# Substitutions in a minibinder against an Hpt domain-containing protein

The target is an Hpt domain-containing protein from Thiomicrorhabdus.

Target sequence: MHVDIDNLDMLKDIIGEELTDVLNIYMETTPDIILKLQEAVATQSVSTVESQAHTLKGSAANIGANQLSMISAELEQKAKHSDMDSLPGLLSKIETESKAVELALADYIKTF

Starting binder sequence: MTALEKKYLSQFDRVAKQAAKNLGNDPRDLKDFEEARELLRRVLAGEITVEEALEDASGFGGHAPLPRAVIKYLAKQYREEAAQ

Here is the predicted structure of the unmutated complex.
Amino acid sequence: MHVDIDNLDMLKDIIGEELTDVLNIYMETTPDIILKLQEAVATQSVSTVESQAHTLKGSAANIGANQLSMISAELEQKAKHSDMDSLPGLLSKIETESKAVELALADYIKTF
Amino acid sequence: MTALEKKYLSQFDRVAKQAAKNLGNDPRDLKDFEEARELLRRVLAGEITVEEALEDASGFGGHAPLPRAVIKYLAKQYREEAAQ
């Protein structure tokens, strides 16, 4: 499962209508994060990969996208240690998982 | 602190606990939630406004708006219940 639905349901129970804003902000900001990751990996800008991966880890975890958060944490750690050979493969996994998360969130939002 | 304040802080703690688990208990991320909890406590105690708390919280964890949303929603619910 790309998104933890029980986590989203718990958030909805606690923060009500504000969950829509959290999800919309995630959907609006994530494409830019991924574009910055793509550019940073291509230019071997490891400090930018590290910082953008940390941001994606946090935003994904907050919405229960735990696999995306875990891959982002791995990308952050590899960039932190300048393991440049690992970055393109992890970015590819992020791109695939991010698309799956986006679809799952779109389906979840329909249940509002 | 009052029972009503404790009620709303415990709701924050439910969100923070799940978020900490999702983030792998990373100290950098836990600090943001601890700071957000203190901001909420101050709002509930009347020490600062919601607007002041949200401005202070604007520097949290990059693009992770969750703690800001929790402060905003719980402060609103607290105010409505306290006025009953």

All structures here are computed models, and the binding outcomes drawn from them are predicted rather than measured.

## 1. A69->L

Binder A69, in helix 4, grazes target I15, E18 and V22. Carrying A69->L, the modelled complex appears less stable than the starting design, which remains the running best. Leucine packs against target V22, but neighbouring binder V70 and K72 lose their packing on target I15 and E18, suggesting that the extra bulk displaces the helix.

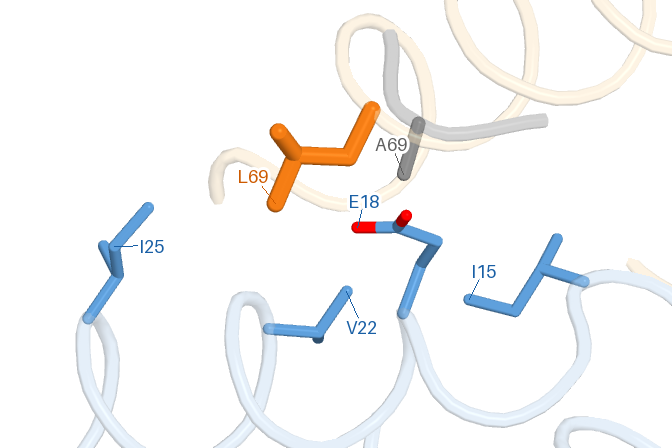
A69->L beside target I15, E18, V22 and I25, with the old side chain gray, the new one orange and target residues blue. In every panel, a dashed line is a polar contact in that particular model; some don't hold up in repeat predictions, and the text doesn't count them.

## 2. F33->N and K76->M

Binder F33, in helix 2, lightly touches target N62; binder K76, in helix 4, has no consistent partner. With F33->N and K76->M on the binder, predicted binding is sharply down versus the running best. No reliable bound arrangement emerges. Losing the aromatic ring may loosen the binder's fold, although the two effects cannot be separated.

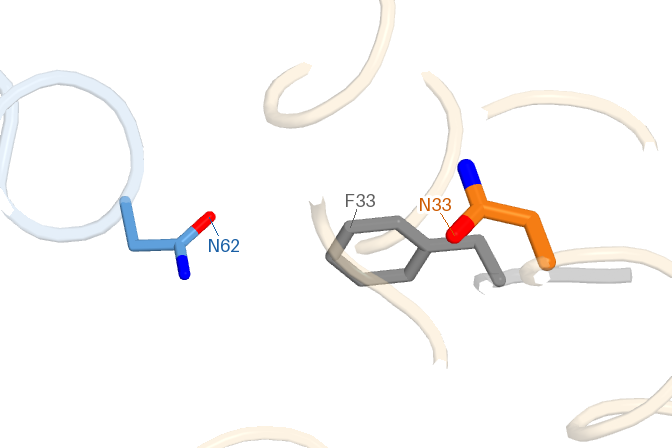
F33->N beside target N62.

## 3. L23->F and K72->Y

Binder L23, in helix 1, rests against target K57 and A61, while binder K72, in helix 4, forms a salt bridge with target E18. The L23->F, K72->Y variant is predicted to bind less tightly than the running best. Phenylalanine retains only the A61 packing, and uncharged tyrosine lets go of E18. Either loss could be responsible.

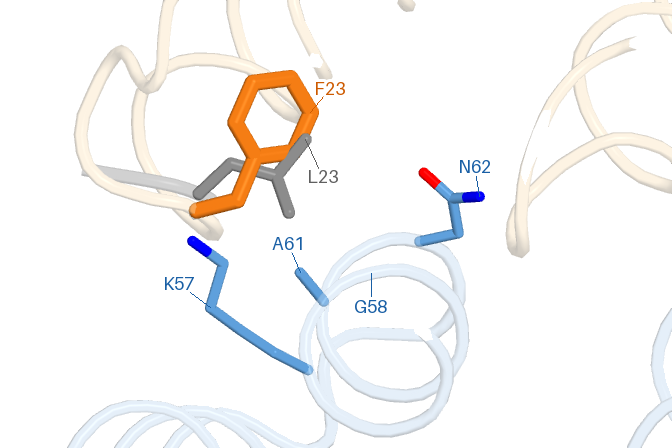
L23->F beside target K57, G58, A61 and N62.

## 4. F33->E and K76->E

Binder F33 brushes target N62, and binder K76 makes no lasting contact. For the F33->E, K76->E variant, we'd expect binding to be much weaker than the running best's. Neither glutamate engages the target, and binder Y73 loses packing on target G16 and E18. Poorer internal packing or repulsion from target E17 and E18 may contribute.

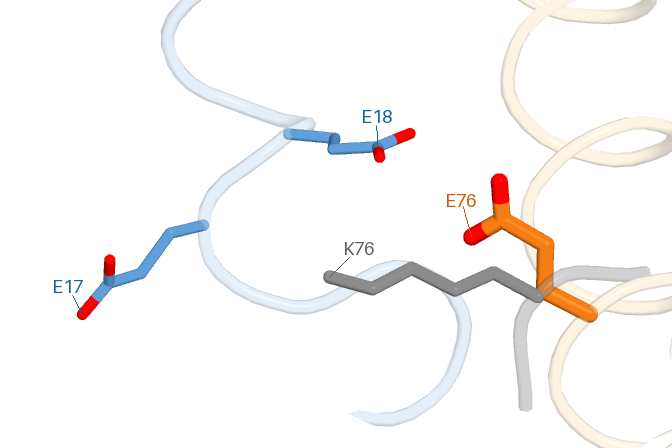
K76->E near target E17 and E18.

## 5. L74->Y and K76->R

In binder helix 4, L74 just reaches target I14, while K76 lacks a stable partner. With L74->Y and K76->R, predicted affinity is greatly decreased relative to the running best. Arginine forms salt bridges with target E17 and E18, and tyrosine still only grazes I14. Binder helix 1, however, loses contacts with target L11, I14 and A61, which may outweigh the new charge pairing.

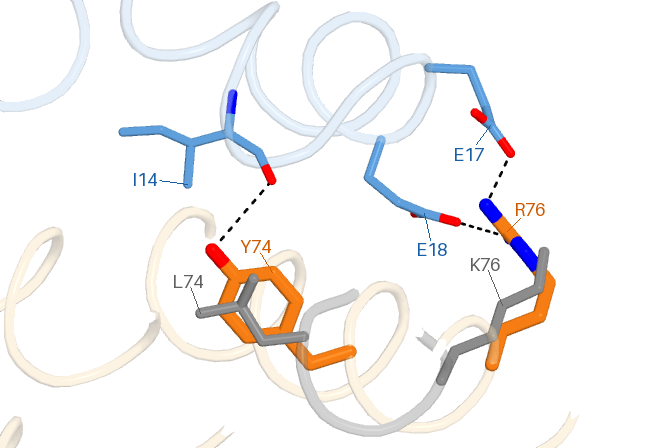
K76->R and L74->Y beside target I14, E17 and E18.

## 6. K21->I and V70->A

Binder K21, in helix 1, has no persistent target contact; V70, in helix 4, packs against target I15. Carrying K21->I and V70->A, the modelled complex appears far more stable than the running best, and both substitutions are carried forward. Isoleucine stays off the target, alanine only brushes I15, and binder A69 now packs against target E18. A smaller residue may let helix 4 settle, but neither substitution can be credited alone.

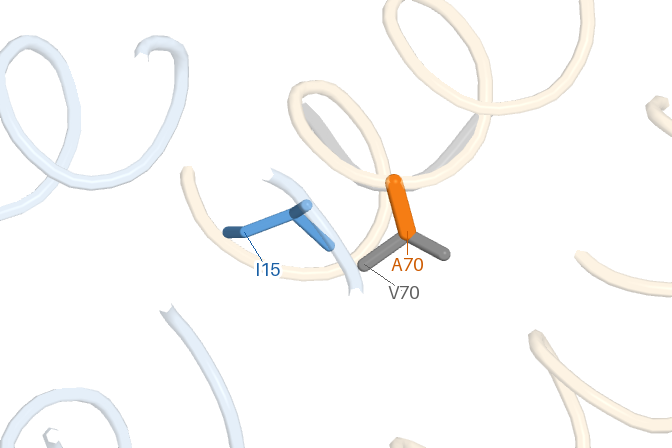
V70->A beside target I15.

## 7. G24->Q

Binder G24 lies in a loop without a regular target partner. With G24->Q on the binder, predicted binding is flat versus the running best, and the substitution is not kept. Glutamine skims target K57, S69, M70 and A73, apparently too lightly to matter.

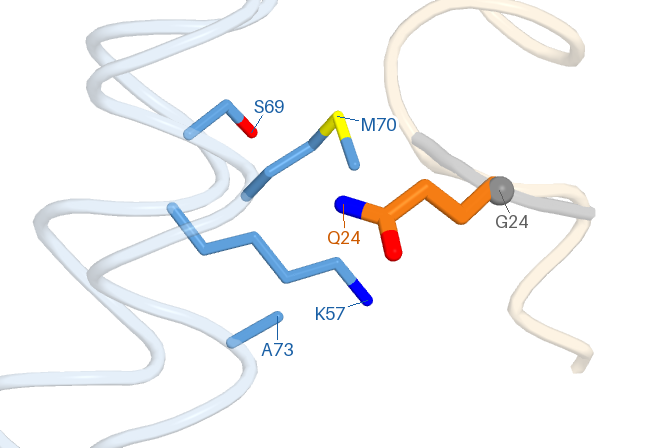
G24->Q beside target K57, S69, M70 and A73.

## 8. G62->N and P65->L

Binder loop residue G62 grazes target T55, G58, S59 and N62; P65, in helix 4, sits against target V22 and I25. The G62->N, P65->L variant is predicted to bind much less tightly than the running best. The new asparagine makes a backbone hydrogen bond with target N62, and leucine keeps proline's partners, but binder D26 and R28 lose their salt bridges to target K57 and E76. Replacing glycine and proline may reshape the entry to helix 4 and shift the binder.

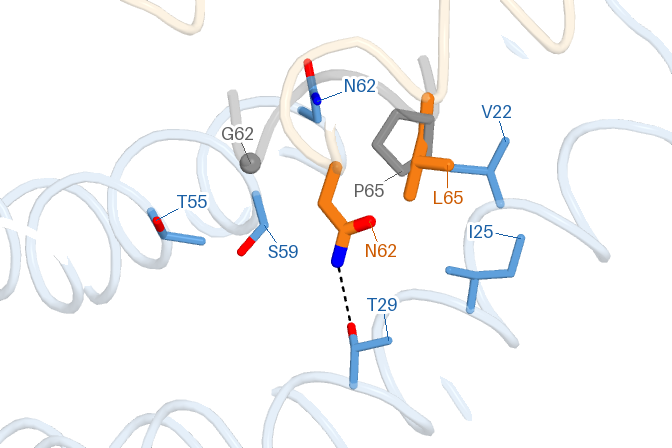
P65->L and G62->N beside target V22, I25, T29, T55, S59 and N62.

## 9. Q18->Y and P65->Y

Binder Q18, in helix 1, lies against target N7 and M10, and binder P65 against target V22 and I25. For the Q18->Y, P65->Y variant, we'd expect binding to be far weaker than the running best's. Binder Y18 keeps only M10, while Y65 adds target Y26. Binder D29 loses its bonds to target H54 and K57, suggesting that one or both rings disturb the fit.

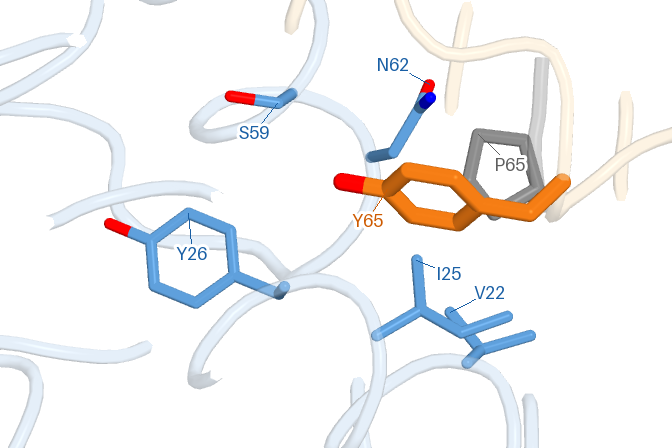
P65->Y beside target V22, I25, Y26, S59 and N62.

## 10. G24->Q and H63->N

Binder G24 has no lasting contact; H63, in helix 4, packs against target G58 and makes a backbone hydrogen bond with target N62. With G24->Q and H63->N, predicted affinity is increased relative to the running best, and both are retained. Glutamine grazes target M70 and A73, and asparagine grazes target G58 and N62. Because G24->Q alone is neutral, H63->N probably drives the gain, alone or in combination, though the contacts do not explain how.

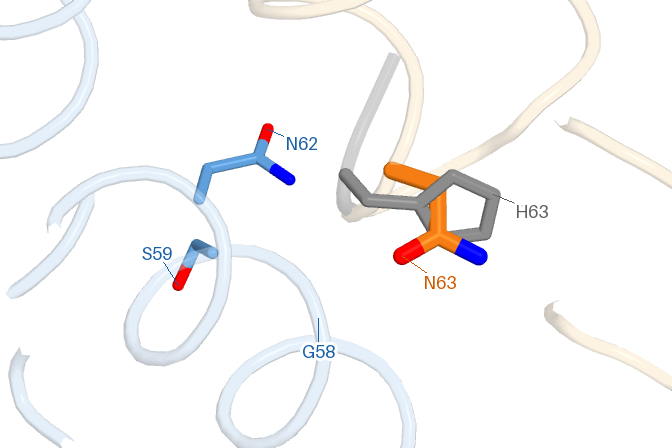
H63->N beside target G58, S59 and N62.

## 11. F33->G

Binder F33 makes only marginal contact with target N62. Carrying F33->G, the modelled complex appears less stable than the running best. Glycine has no consistent target partner. So little interface is lost that the cost may lie within the binder, where glycine removes packing and favors a helix less.

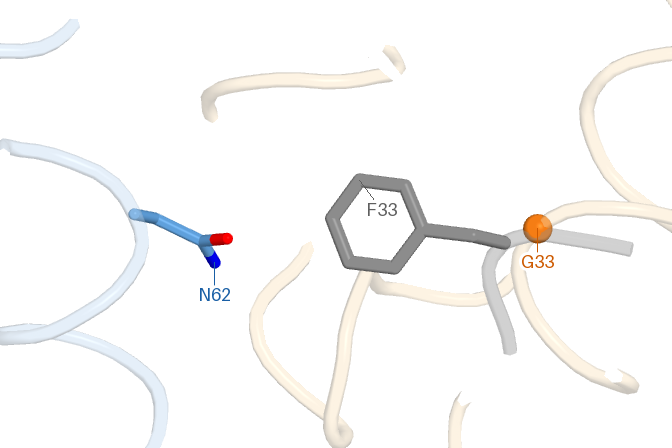
F33->G beside target N62.

## 12. Q18->N

Binder Q18 packs against target N7 and M10. With Q18->N on the binder, computed binding is flat versus the running best, which stands. Asparagine keeps M10 and hydrogen-bonds to N7, while binder N22 loses its own bond to N7, plausibly an even exchange.

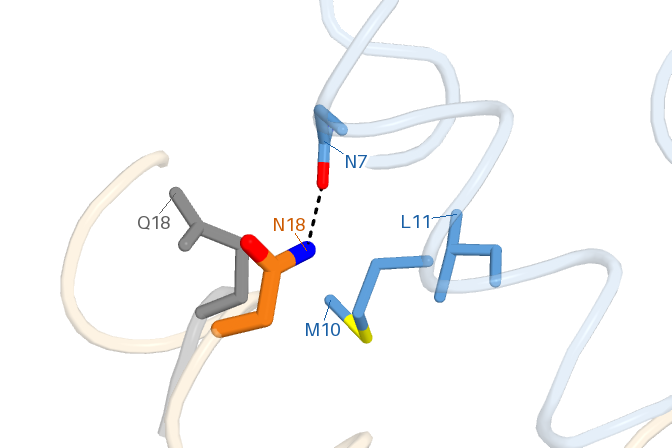
Q18->N beside target N7, M10 and L11.

## 13. P67->V

Binder P67, in helix 4, makes no sustained contact with the target. The P67->V variant is predicted to bind more tightly than the running best and replaces it. Valine also stays off the target, so contacts offer no explanation. Restoring a backbone NH may steady the helix.

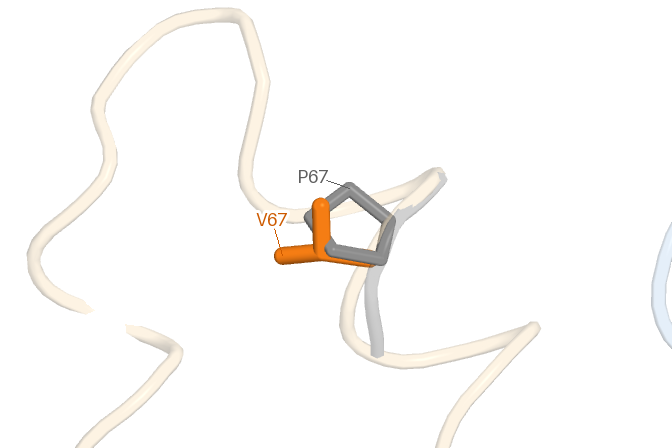
P67->V, with no target residue close enough to draw.

## 14. G62->Y and A70->R

Binder G62 skims target T55, G58, S59 and N62, and binder A70 skims target I15. For the G62->Y, A70->R variant, we'd expect binding to be much weaker than the running best's. Tyrosine packs against T55, G58 and S59, and arginine against I15. Yet binder V15 loses its packing on target L11, and binder N22 its hydrogen bond to target A61, as though the added bulk props helix 1 away.

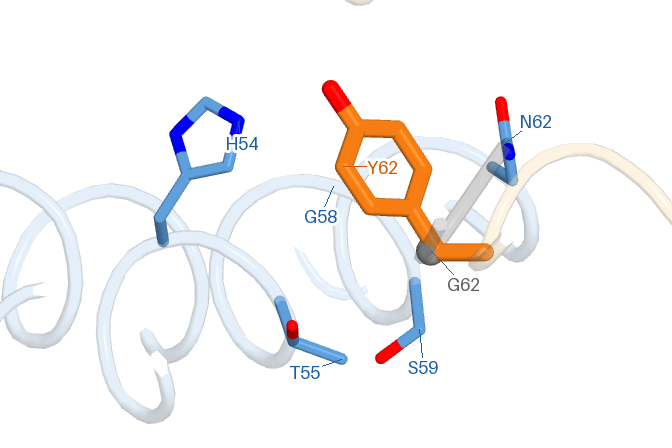
G62->Y beside target H54, T55, G58, S59 and N62.

## 15. D26->L and L66->R

Binder loop residue D26 forms a salt bridge with target K57; L66, in helix 4, nestles against target L11 and N62. With D26->L and L66->R, predicted affinity is steeply decreased relative to the running best. The binder can no longer be placed reliably. Removing a charge pair and introducing a charge beside nonpolar L11 are both plausible causes.

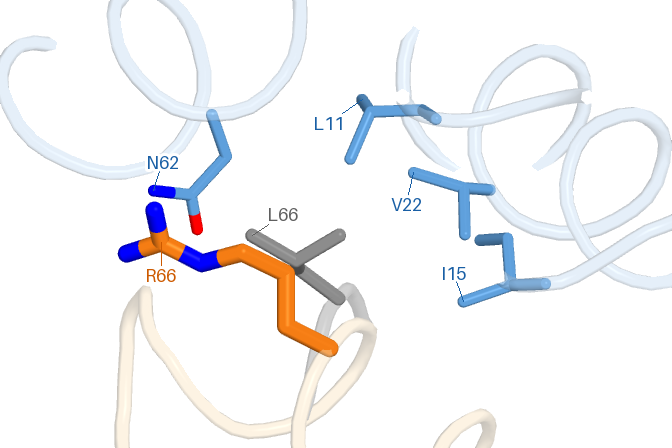
L66->R, overlaid on the earlier design's pose, beside target L11, I15, V22 and N62.

## 16. Q11->E and Q24->A

Binder Q11, in helix 1, brushes target I14, and loop residue Q24 brushes target M70. Carrying Q11->E and Q24->A, the modelled complex appears about as stable as the running best, and neither is kept. Glutamate still grazes I14, alanine has no firm contact, and binder R14 gains a salt bridge with target D13. Both substituted positions seem peripheral.

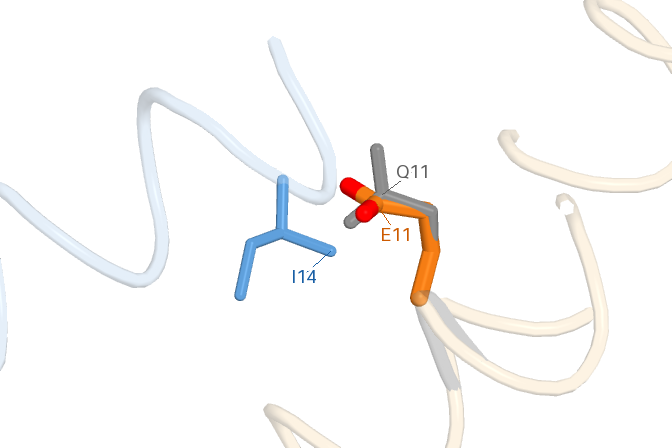
Q11->E beside target I14.

## 17. L66->I and Y73->F

In binder helix 4, L66 contacts target L11 and N62, and Y73 covers target I14 through E18. With L66->I and Y73->F on the binder, predicted binding is flat versus the running best, which is unchanged. Both replacements keep these partners, and isoleucine adds target V22. Nonpolar shape therefore seems to matter more than the tyrosine hydroxyl.

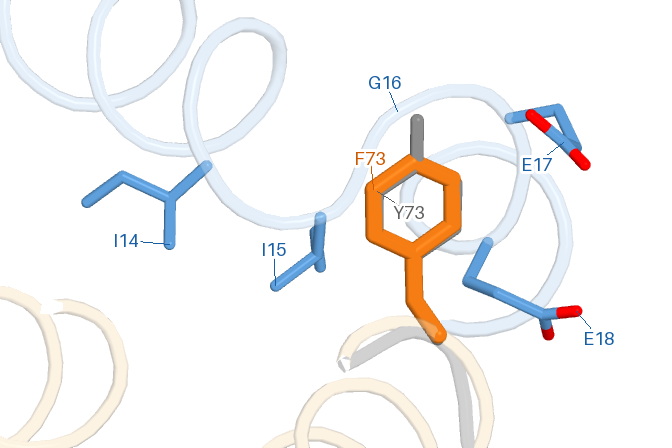
Y73->F beside target I14, I15, G16, E17 and E18.

## What the predictions favor

The overall best design carries K21->I, G24->Q, H63->N, P67->V and V70->A, and is predicted to bind far more tightly than the starting design.

Final binder sequence: MTALEKKYLSQFDRVAKQAAINLQNDPRDLKDFEEARELLRRVLAGEITVEEALEDASGFGGNAPLVRAAIKYLAKQYREEAAQ

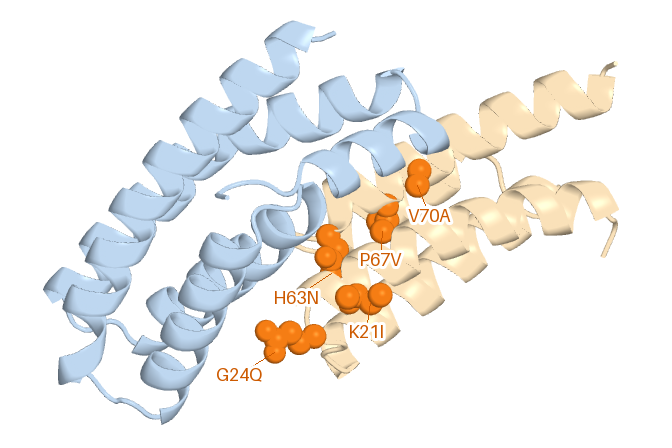
The final complex, with the target pale blue, the binder pale orange and side chains that differ from the start as orange spheres.

The predictions favor nonpolar cover for target L11, I14, I15 and I25, supplied by binder V15, P65, an aliphatic residue at 66 and an aromatic ring at 73. Complementary charges flank this patch: binder D26 and D29 pair with target K57, binder R28 with target E76, and binder K72 with target E18. Binder N22 hydrogen-bonds to target N7 and the A61 backbone, while binder L23 packs against target K57 and A61.

Elsewhere on the binder, the models favor alanine at 69, asparagine at 63, valine over proline at 67, and keeping F33. Alanine at 70 is favored together with isoleucine at 21, and either amide serves at 18. The predictions argue against bulk at 69 and, on evidence from paired substitutions only, against enlarging 62, 65 or 70, charging 66, replacing K76, or removing the charges at 26 and 72. New local contacts tend not to pay when established ones are lost elsewhere.